The binder covers a patch of an acylphosphatase from Bacillota where a helix lies alongside the strands of a sheet. This surface mixes charged and polar side chains with nonpolar ones, and the binder is a nanobody of 124 residues. All structures and outcomes here come from computational prediction, and real binding may differ.

Target sequence: MNFFKKFQTKYPKNPISATTEPLPIGDEVRMHYRFTGLVQGVGFRVEMWRRAMNMKLTGWVKNNFDGSVDAELQGPRQRIEKLIQQMHEIPRIHIETMDCQEIPLQEESEFELLNY

Starting nanobody: QVKLEESGGGSVQTGGSLRLTCAASGRTDSVAIVGWFRQAPGKEREFVSGILKKGTILGYADSVKGRFTISRDNAKNTVDLQMNSLKPEDTAIYYCAARKTFLLTFREENYDYWGQGTQVTVSS

Modelled complex:
């Protein structure tokens, strides 16, 4: 089943970001990611949390017992994309695979760095 | 502009292998994602796999996991799909598609450039 085709793409209008460098503006979406590779023990969660805070994204990130990292990110699609691109640029982090899917929006106000 | 050309399609028996190649030309420095899609007769086009410029793999359709492998050669500007243990269900037109922006998407409508497709036929 094509998970993304089940949900018609509509987006609410969002206000323009207040940053001096224009942060991407667009529809609010929520994305779930699973990362594999050299992604635990290398600062992955902290680096994502810091960027999510700077970009005013909400969600969470956590390590899984199998060595992968799960994350959910909510906010303007272009900001999420920029954050993910920046994660790929961190030299000590090596992402081998990245599965992602769009999921329903949630009511939340923070980005959580989940330990354990 | 980016031009994509698929090659490597053909007919093969069940259990066989084929290697598809997507060759990109033109302004390839602007391409962030290359994906493979397929469309079987009478079905909607579906995402098979994708790969980022830096080599990160965007997963595989469940129906091909463990049998197909995507890879890229940045020096040659090619993205390959190695298809092993082929089944009749893999019979489809396979399309290479590319996207300029870093959007992690499986949706065909978000890809900017498309090849013409290459036929893969797997016989019983």
């Amino acid at each position: 089943m094509n998970f993304f085709k089940k949900f018609q793409t509509k987006y609410p209008k969002n206000p323009i970001s207040a940053t001096t460098e224009p942060l991407p503006i667009g529809d609010e979406v929520r994305m779930h990611y699973r990362f594999t590779g050299l992604v635990q023990g290398v600062g992955f969660r902290v680096e994502m949390w810091r960027r999510a805070m700077n970009m005013k994204l909400t969600g969470w990130v956590k390590n899984n017992f199998d060595g992968s990292v799960d994350a959910e990110l909510q906010g303007p699609r272009q900001r999420i994309e920029k954050l993910i691109q920046q994660m790929h640029e961190i030299p000590r982090i090596h992402i081998e695979t990245m599965d992602c899917q769009e999921i329903p929006l949630q009511e939340e106000s923070e980005f959580e760095l989940l330990n354990y | 502009q980016v031009k994509l050309e698929e090659s490597g399609g053909g007919s093969v028996q069940t259990g066989g292998s084929l290697r598809l190649t997507c060759a990109a030309s033109g302004r390839t420095d602007s391409v962030a994602i290359v994906g493979w899609f397929r469309q079987a007769p009478g079905k909607e086009r579906e995402f098979v796999s994708g790969i980022l410029k830096k080599g990160t793999i965007l997963g595989y359709a469940d129906s091909v996991k463990g049998r197909f492998t995507i890879s890229r050669d940045n020096a040659k500007n090619t993205v390959d799909l190695q298809m092993n243990s082929l089944k009749p269900e893999d019979t489809a037109i396979y399309y290479c598609a590319a996207r300029k922006t870093f959007l992690l998407t499986f949706r065909e409508e978000n890809y900017d450039y498309w090849g013409q497709g290459t036929q893969v036929t797997v016989s019983s």

Residues are numbered sequentially along each chain, without an antibody numbering scheme.

## Trial 1: Position 105

If the binder undergoes Thr105Gln, its complex with the target is predicted to form more readily. The starting design has no reliable placement on the target, whereas the variant docks with Gln105, in CDR3, against the target's Arg77. Glutamine's longer polar side chain may reach the arginine more easily. The mutation is kept.

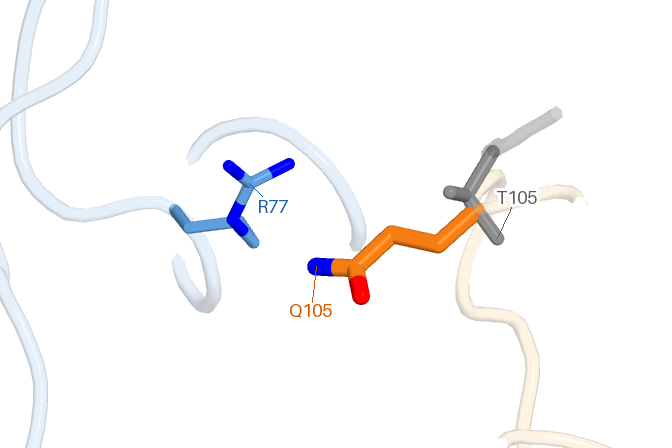
Thr105Gln beside the target's Arg77, with the old side chain gray, the new one orange and target residues blue. Throughout, dashed lines are the polar contacts of just the one model drawn; the discussion ignores those that don't recur across predictions.

## Trial 2: Positions 56, 57 and 103

With Thr56Asp, Ile57Leu and Leu103Ile, predicted association is strongly disfavored relative to the best design so far. Beforehand, Thr56 in CDR2 hydrogen-bonds to the target's His88 and Ile95 backbone, Ile57 pairs backbone to backbone with the target's Glu96 and Met98, and Leu103 rests on its Glu81. The variant has no dependable pose and is dropped. Aspartate's charge may be unwelcome so near the target's Glu96, although any of the mutations could be responsible.

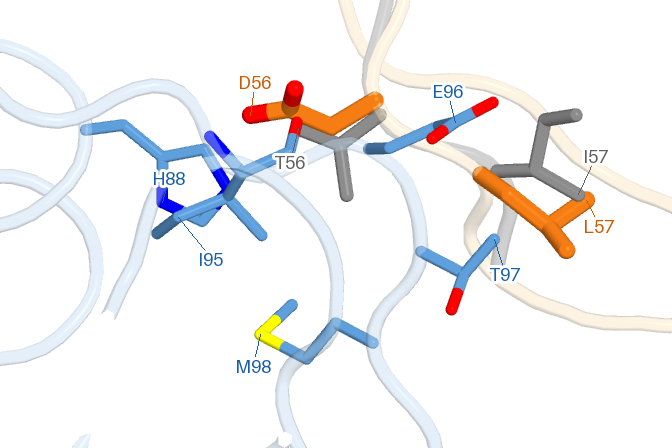
Thr56Asp and Ile57Leu laid onto the earlier pose, with the target's His88 and Ile95 to Met98.

## Trial 3: Positions 59 and 103

In simulations, the Gly59Asn and Leu103Ser variant binds far more favorably than the best design so far. Gly59 only grazes the target's strand, but Asn59 lies against the target's Asp99 and hydrogen-bonds to its Cys100 backbone. Ser103 replaces leucine's packing on the target's Glu81 with a hydrogen bond, a natural match for a carboxylate. The binder's Leu58 also gains contact with the target's Met98, and Leu104 with its Tyr33 and Cys100. Both mutations are carried forward, with their shares of the gain unresolved.

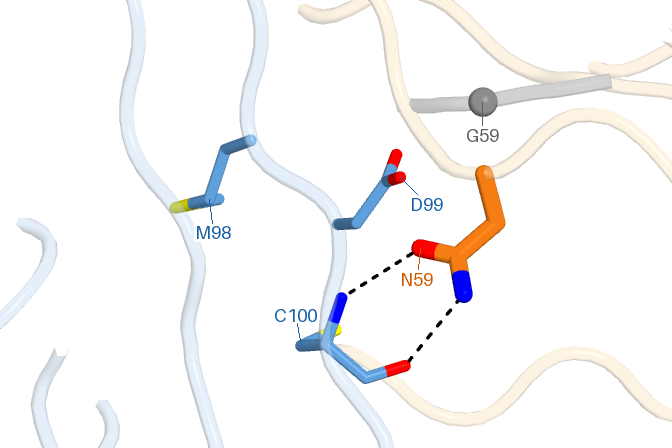
Gly59Asn beside the target's Met98, Asp99 and Cys100.

## Trial 4: Positions 102 and 103

Phe102Asn with Ser103Ala is predicted to weaken binding greatly. Phe102 had covered Glu81, Ile84 and Gln85 on the target's helix, while Ser103 bonded to Glu81. Removing both the ring and the hydroxyl plausibly loosens CDR3's hold on the helix. No clear pose remains, and neither mutation is kept.

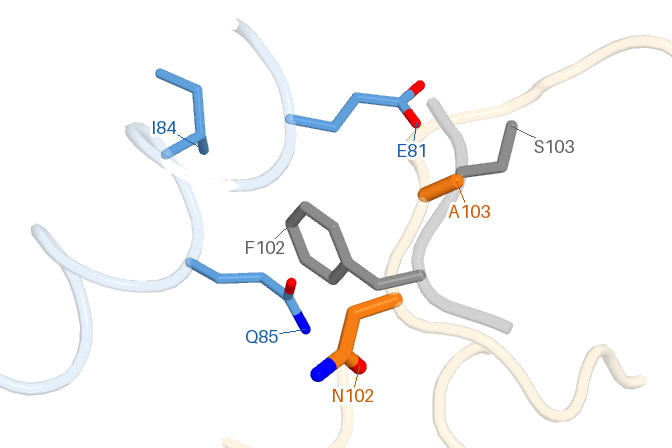
Phe102Asn and Ser103Ala laid onto the earlier pose, with the target's Glu81, Ile84 and Gln85.

## Trial 5: Position 99

Arg99Leu is expected to leave the binder much less able to bind. Neither side chain at this CDR3 position touches the target consistently, yet the binder's Leu104 loses contact with the target's Cys100. An indirect effect on loop shape is possible, but the contacts do not explain so large a decline. The binder retains Arg99.

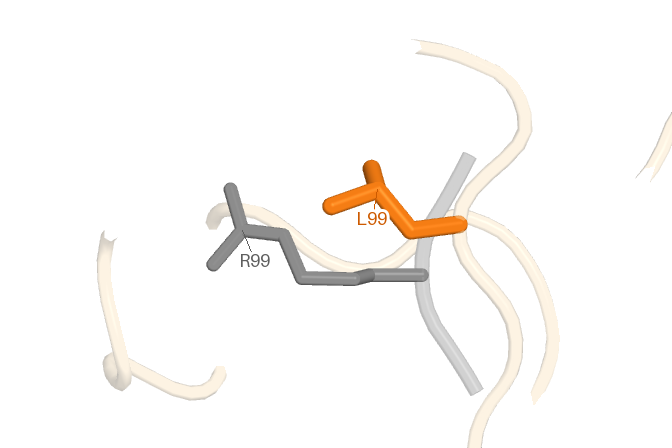
Arg99Leu, with no target residue close enough to be drawn.

## Trial 6: Positions 52, 55 and 59

The predicted binding outlook for Leu52Pro, Gly55Ser and Asn59Val is strongly negative. Leu52 had rested on the target's His88, Gly55 had brushed its Glu96, and Asn59 had bonded to its Cys100 backbone. Valine's side chain cannot make that bond, and adding proline while removing glycine may distort CDR2. The variant finds no convincing placement and is discarded.

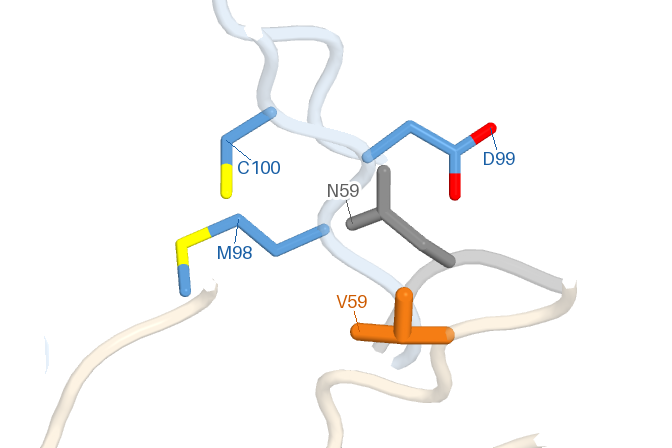
Asn59Val laid onto the earlier pose, with the target's Met98, Asp99 and Cys100.

## Trial 7: Positions 32, 99 and 111

If the binder takes on Ala32Lys, Arg99Leu and Tyr111Phe, the complex is predicted to form more readily. Lys32 in CDR1 just reaches the target's Gln85, where alanine made no lasting contact, while binder positions 99 and 111 still make none. Asn59 gains packing on the target's Cys100, and Leu104 on its Glu81. Arg99Leu was harmful alone, so its companions apparently offset or alter its effect, in a way the contacts leave unclear. All three are kept.

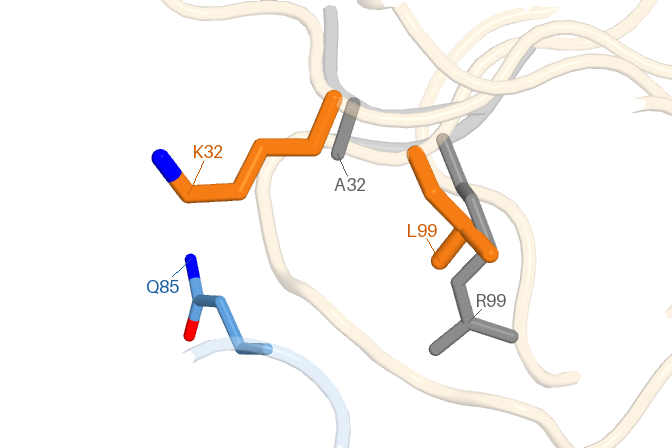
Ala32Lys and Arg99Leu, with the target's Gln85.

## Trial 8: Positions 52 and 104

For the binder carrying Leu52Phe and Leu104Phe, modelled association is heavily disfavored relative to the best design so far. Phe52 keeps leucine's contact with the target's His88 and adds Met98. Phe104 keeps the target's Tyr33, Glu81, Ile84 and Met98 and adds Cys100, but neighboring Phe102 loses its packing on Glu81. The larger rings may crowd a surface that leucine already fits. Both leucines stay.

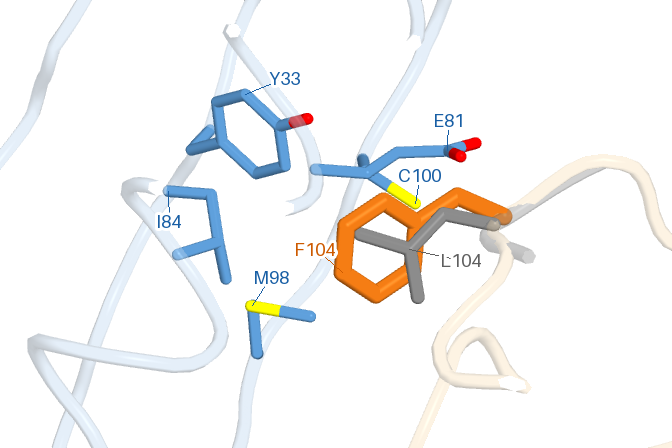
Leu104Phe among the target's Tyr33, Glu81, Ile84, Met98 and Cys100.

## Trial 9: Positions 59, 99 and 101

In simulations, the Asn59Gly, Leu99Lys and Thr101Ala variant binds far less favorably than the best design so far. Glycine gives up asparagine's packing and its bond to the target's Cys100 backbone. The binder's Thr56 and Leu58 also come away from the target's Met98, and Phe106 from its Cys100. Binder positions 99 and 101 have no stable target contact before or after, making position 59 the likeliest cause. The mutations are dropped.

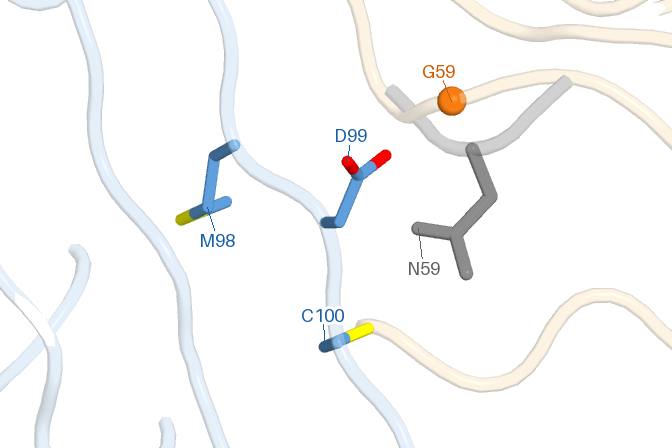
Asn59Gly beside the target's Met98, Asp99 and Cys100.

## Trial 10: Positions 54, 56 and 57

Lys54Arg, Thr56Ala and Ile57Leu together weaken predicted binding. Arg54 leans on the target's Glu89 instead of bonding to its His88 backbone as lysine did. Ala56 touches the target's Ile95 but lacks threonine's bonds to His88 and the Ile95 backbone. Leu57 preserves the backbone pairing and adds contact with the target's Thr97, so the lost hydrogen bonds seem the better explanation. The variant is set aside.

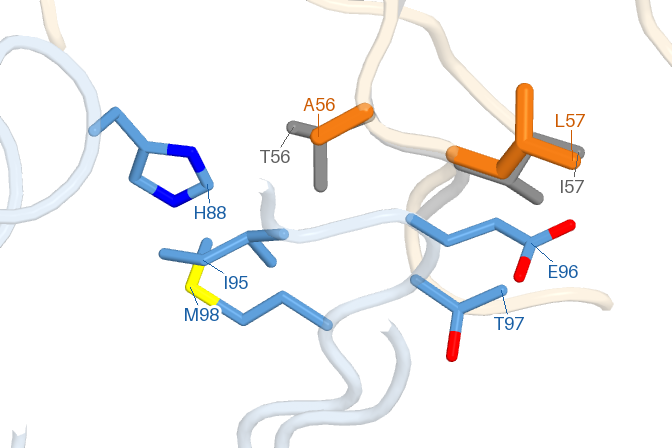
Thr56Ala and Ile57Leu with the target's His88 and Ile95 to Met98.

## Trial 11: Position 104

Leu104Arg is expected to leave the binder far less able to bind. Leucine had nestled among the target's Tyr33, Glu81, Ile84 and Met98, whereas arginine lies against the target's Arg77, bringing positive charges together. The binder shifts, forming new hydrogen bonds through CDR3 while Lys54 and Asn59 lose theirs to the target's backbone. A charged group probably cannot replace leucine in this largely nonpolar spot, and Leu104 stays.

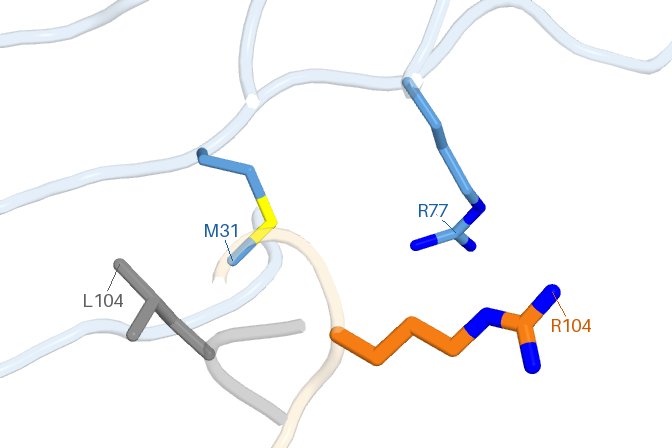
Leu104Arg with the target's Met31 and Arg77, the old binder laid onto the new pose.

## Trial 12: Positions 31, 59 and 105

For Val31Ile, Asn59Gly and Gln105Asp, the computed binding outlook is sharply negative. Binder position 31 has no regular target contact either way, and Gly59 brings the same losses around the target's Met98 and Cys100 as in trial 9. Asp105 touches the target's Arg77 but, despite its opposite charge, lacks the hydrogen bond that Gln105 makes there, perhaps because it is shorter. None is adopted.

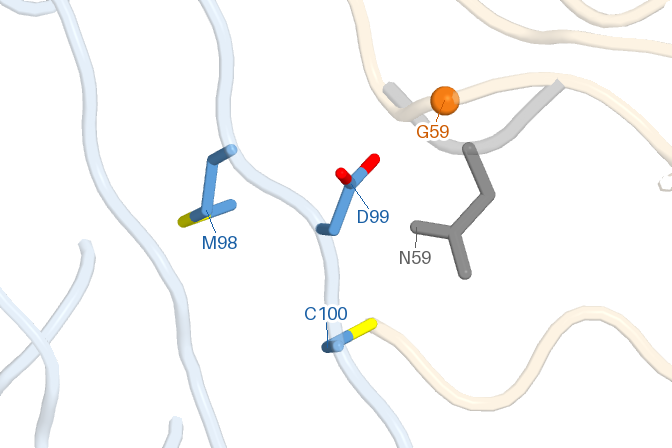
Asn59Gly next to the target's Met98, Asp99 and Cys100.

## Trial 13: Position 102

If the binder undergoes Phe102Ser, the complex is predicted to form much less readily. Serine is too small to span the target's Glu81, Ile84 and Gln85 as the ring does, and no reliable pose is found. As the only mutation here, it points to Phe102 as an anchor on the helix. Phenylalanine is retained.

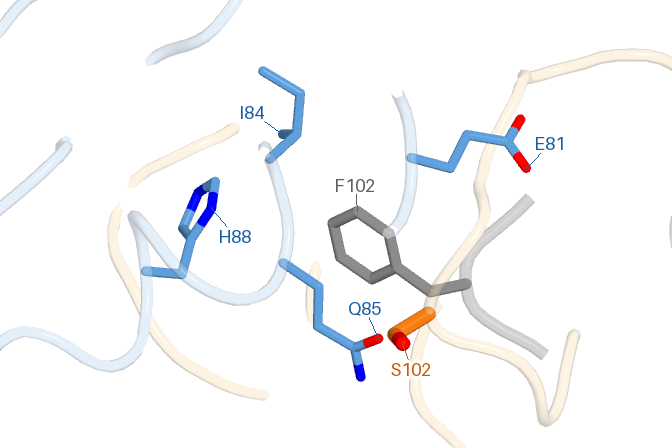
Phe102Ser laid onto the earlier pose, with the target's Glu81, Ile84, Gln85 and His88.

## Trial 14: Positions 59 and 105

With Asn59Gly and Gln105Ile, predicted association falls far below that of the best design so far. Ile105 still touches the target's Arg77, but its side chain cannot hydrogen-bond as glutamine's does. Gly59 again comes with lost packing around the target's Met98 and Cys100. That recurrence with different partner mutations suggests that Asn59 seats its neighbors as well as itself. The pair is dropped.

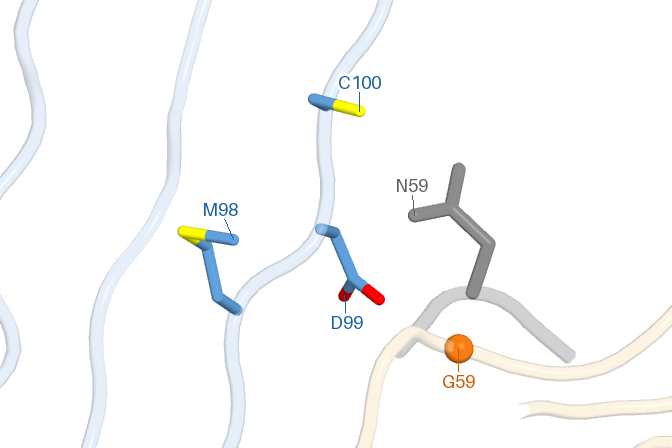
Asn59Gly alongside the target's Met98, Asp99 and Cys100.

## Trial 15: Positions 55, 104 and 106

In simulations, the Gly55Leu, Leu104Ser and Phe106Leu variant binds much less favorably than the best design so far. Gly55 had skimmed the target's Glu96, Leu104 had bridged its helix and sheet, and Phe106 had covered its Cys100. The variant lacks a well-defined pose and is discarded. Lost nonpolar bulk in CDR3 and added bulk in CDR2 could each contribute.

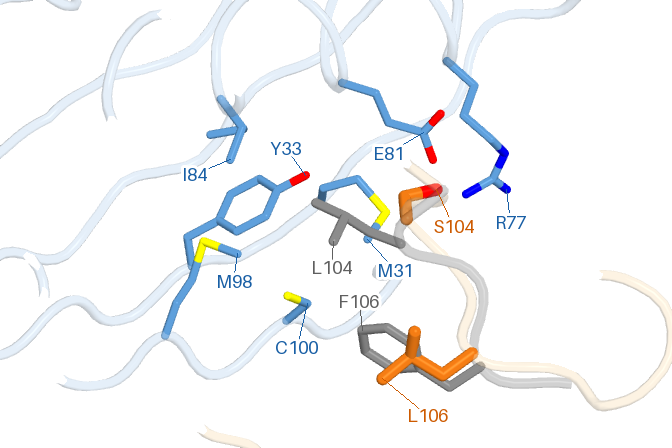
Leu104Ser and Phe106Leu laid onto the earlier pose, with target residues including Tyr33, Ile84, Met98 and Cys100.

## Trial 16: Positions 52, 58 and 107

Leu52Phe, Leu58Phe and Arg107Gly are predicted to weaken binding substantially. Phe52 extends from the target's His88 to Met98, which Phe58 touches just as leucine did, while Asn59 loses its packing on the target's Asp99. The rings may compete for room, though Gly107, which like arginine makes no persistent target contact, could also loosen CDR3. None is kept.

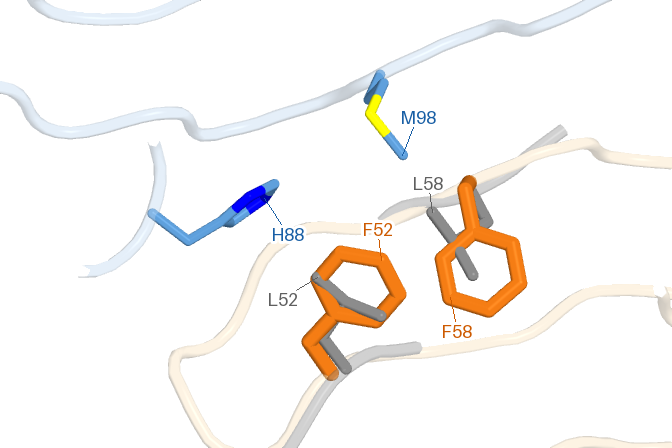
Leu52Phe and Leu58Phe with the target's His88 and Met98.

## Trial 17: Positions 56 and 106

Thr56Trp with Phe106Val is expected to leave the binder much less able to bind. Threonine had fitted against the target's His88, Thr97 and Met98, with hydrogen bonds to His88 and the Ile95 backbone. Tryptophan is probably too large for that space, and valine may fall short of the target's Cys100, which Phe106 reached. The variant has no trustworthy pose and is dropped.

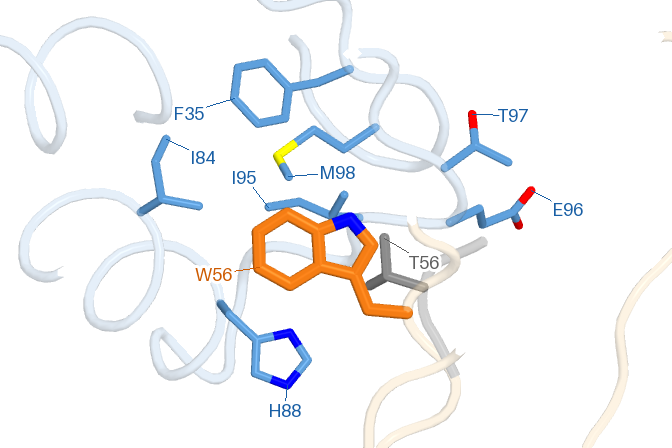
Thr56Trp with target residues including Ile84, His88, Ile95, Thr97 and Met98.

## Trial 18: Position 102

The predicted binding outlook for Phe102Tyr is strongly negative. Tyrosine keeps the target's Gln85 but loses phenylalanine's contacts with Glu81 and Ile84. Farther away, the binder's Thr56 no longer packs against the target's His88, nor Asn59 against its Cys100. The added hydroxyl seems to unseat the ring, suggesting that aromatic character alone is insufficient. Phe102 stays.

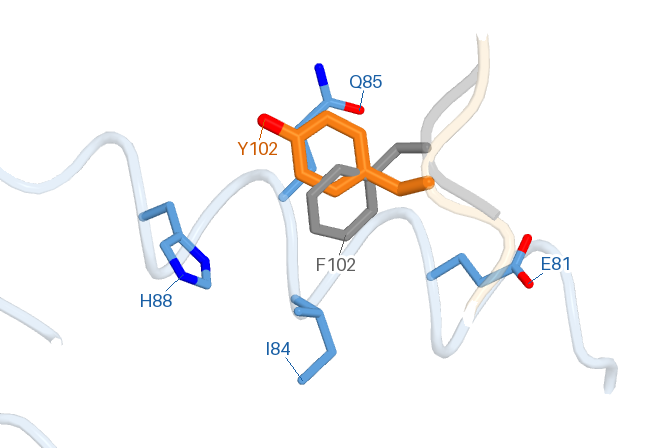
Phe102Tyr with the target's Glu81, Ile84, Gln85 and His88.

## What the target favors

The best design overall comes from trial 7 and carries Ala32Lys, Gly59Asn, Arg99Leu, Leu103Ser, Thr105Gln and Tyr111Phe. It is predicted to bind far better than the starting nanobody, with a confidently modelled interface.

Final nanobody: QVKLEESGGGSVQTGGSLRLTCAASGRTDSVKIVGWFRQAPGKEREFVSGILKKGTILNYADSVKGRFTISRDNAKNTVDLQMNSLKPEDTAIYYCAALKTFSLQFREENFDYWGQGTQVTVSS

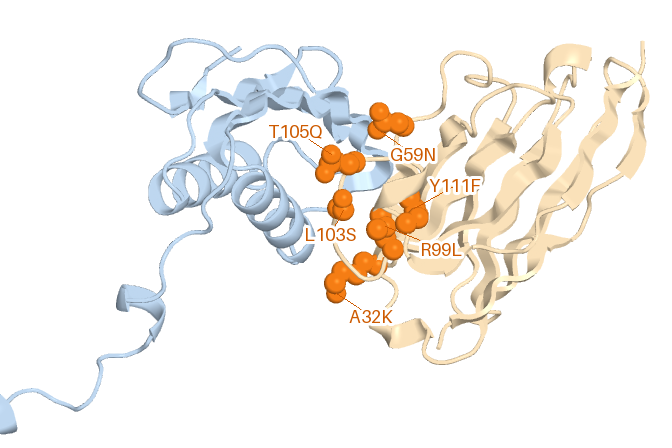
The final complex, with the target pale blue, the binder pale orange and side chains that differ from the start as orange spheres.

Along the target's strand, the predictions favor a CDR2 that combines backbone pairing with compact polar side chains. The binder's Ile57 pairs with the target's Glu96 and Met98, Thr56 bonds to its His88 and Ile95 backbone, and Asn59 to its Cys100 backbone. Lys54 bonds to the target's His88 backbone, while Leu52 and Leu58 supply moderate nonpolar bulk against its His88 and Met98. These preferences are inferred from combined mutations.

Single mutations give firmer evidence in CDR3. The predictions favor an unsubstituted phenyl ring at binder position 102 over the target's Glu81, Ile84 and Gln85, leucine at 104 between helix and sheet, and glutamine at 105 beside the target's Arg77. Phe106 covering the target's Cys100 and a small polar residue at binder position 103 have less direct support.

The predictions argue against serine or tyrosine at binder position 102 and arginine at 104. More tentatively, they disfavor glycine at 59, replacing Thr56 or Gly55, and enlarging the interface leucines to phenylalanine, even when the larger side chain touches more of the target.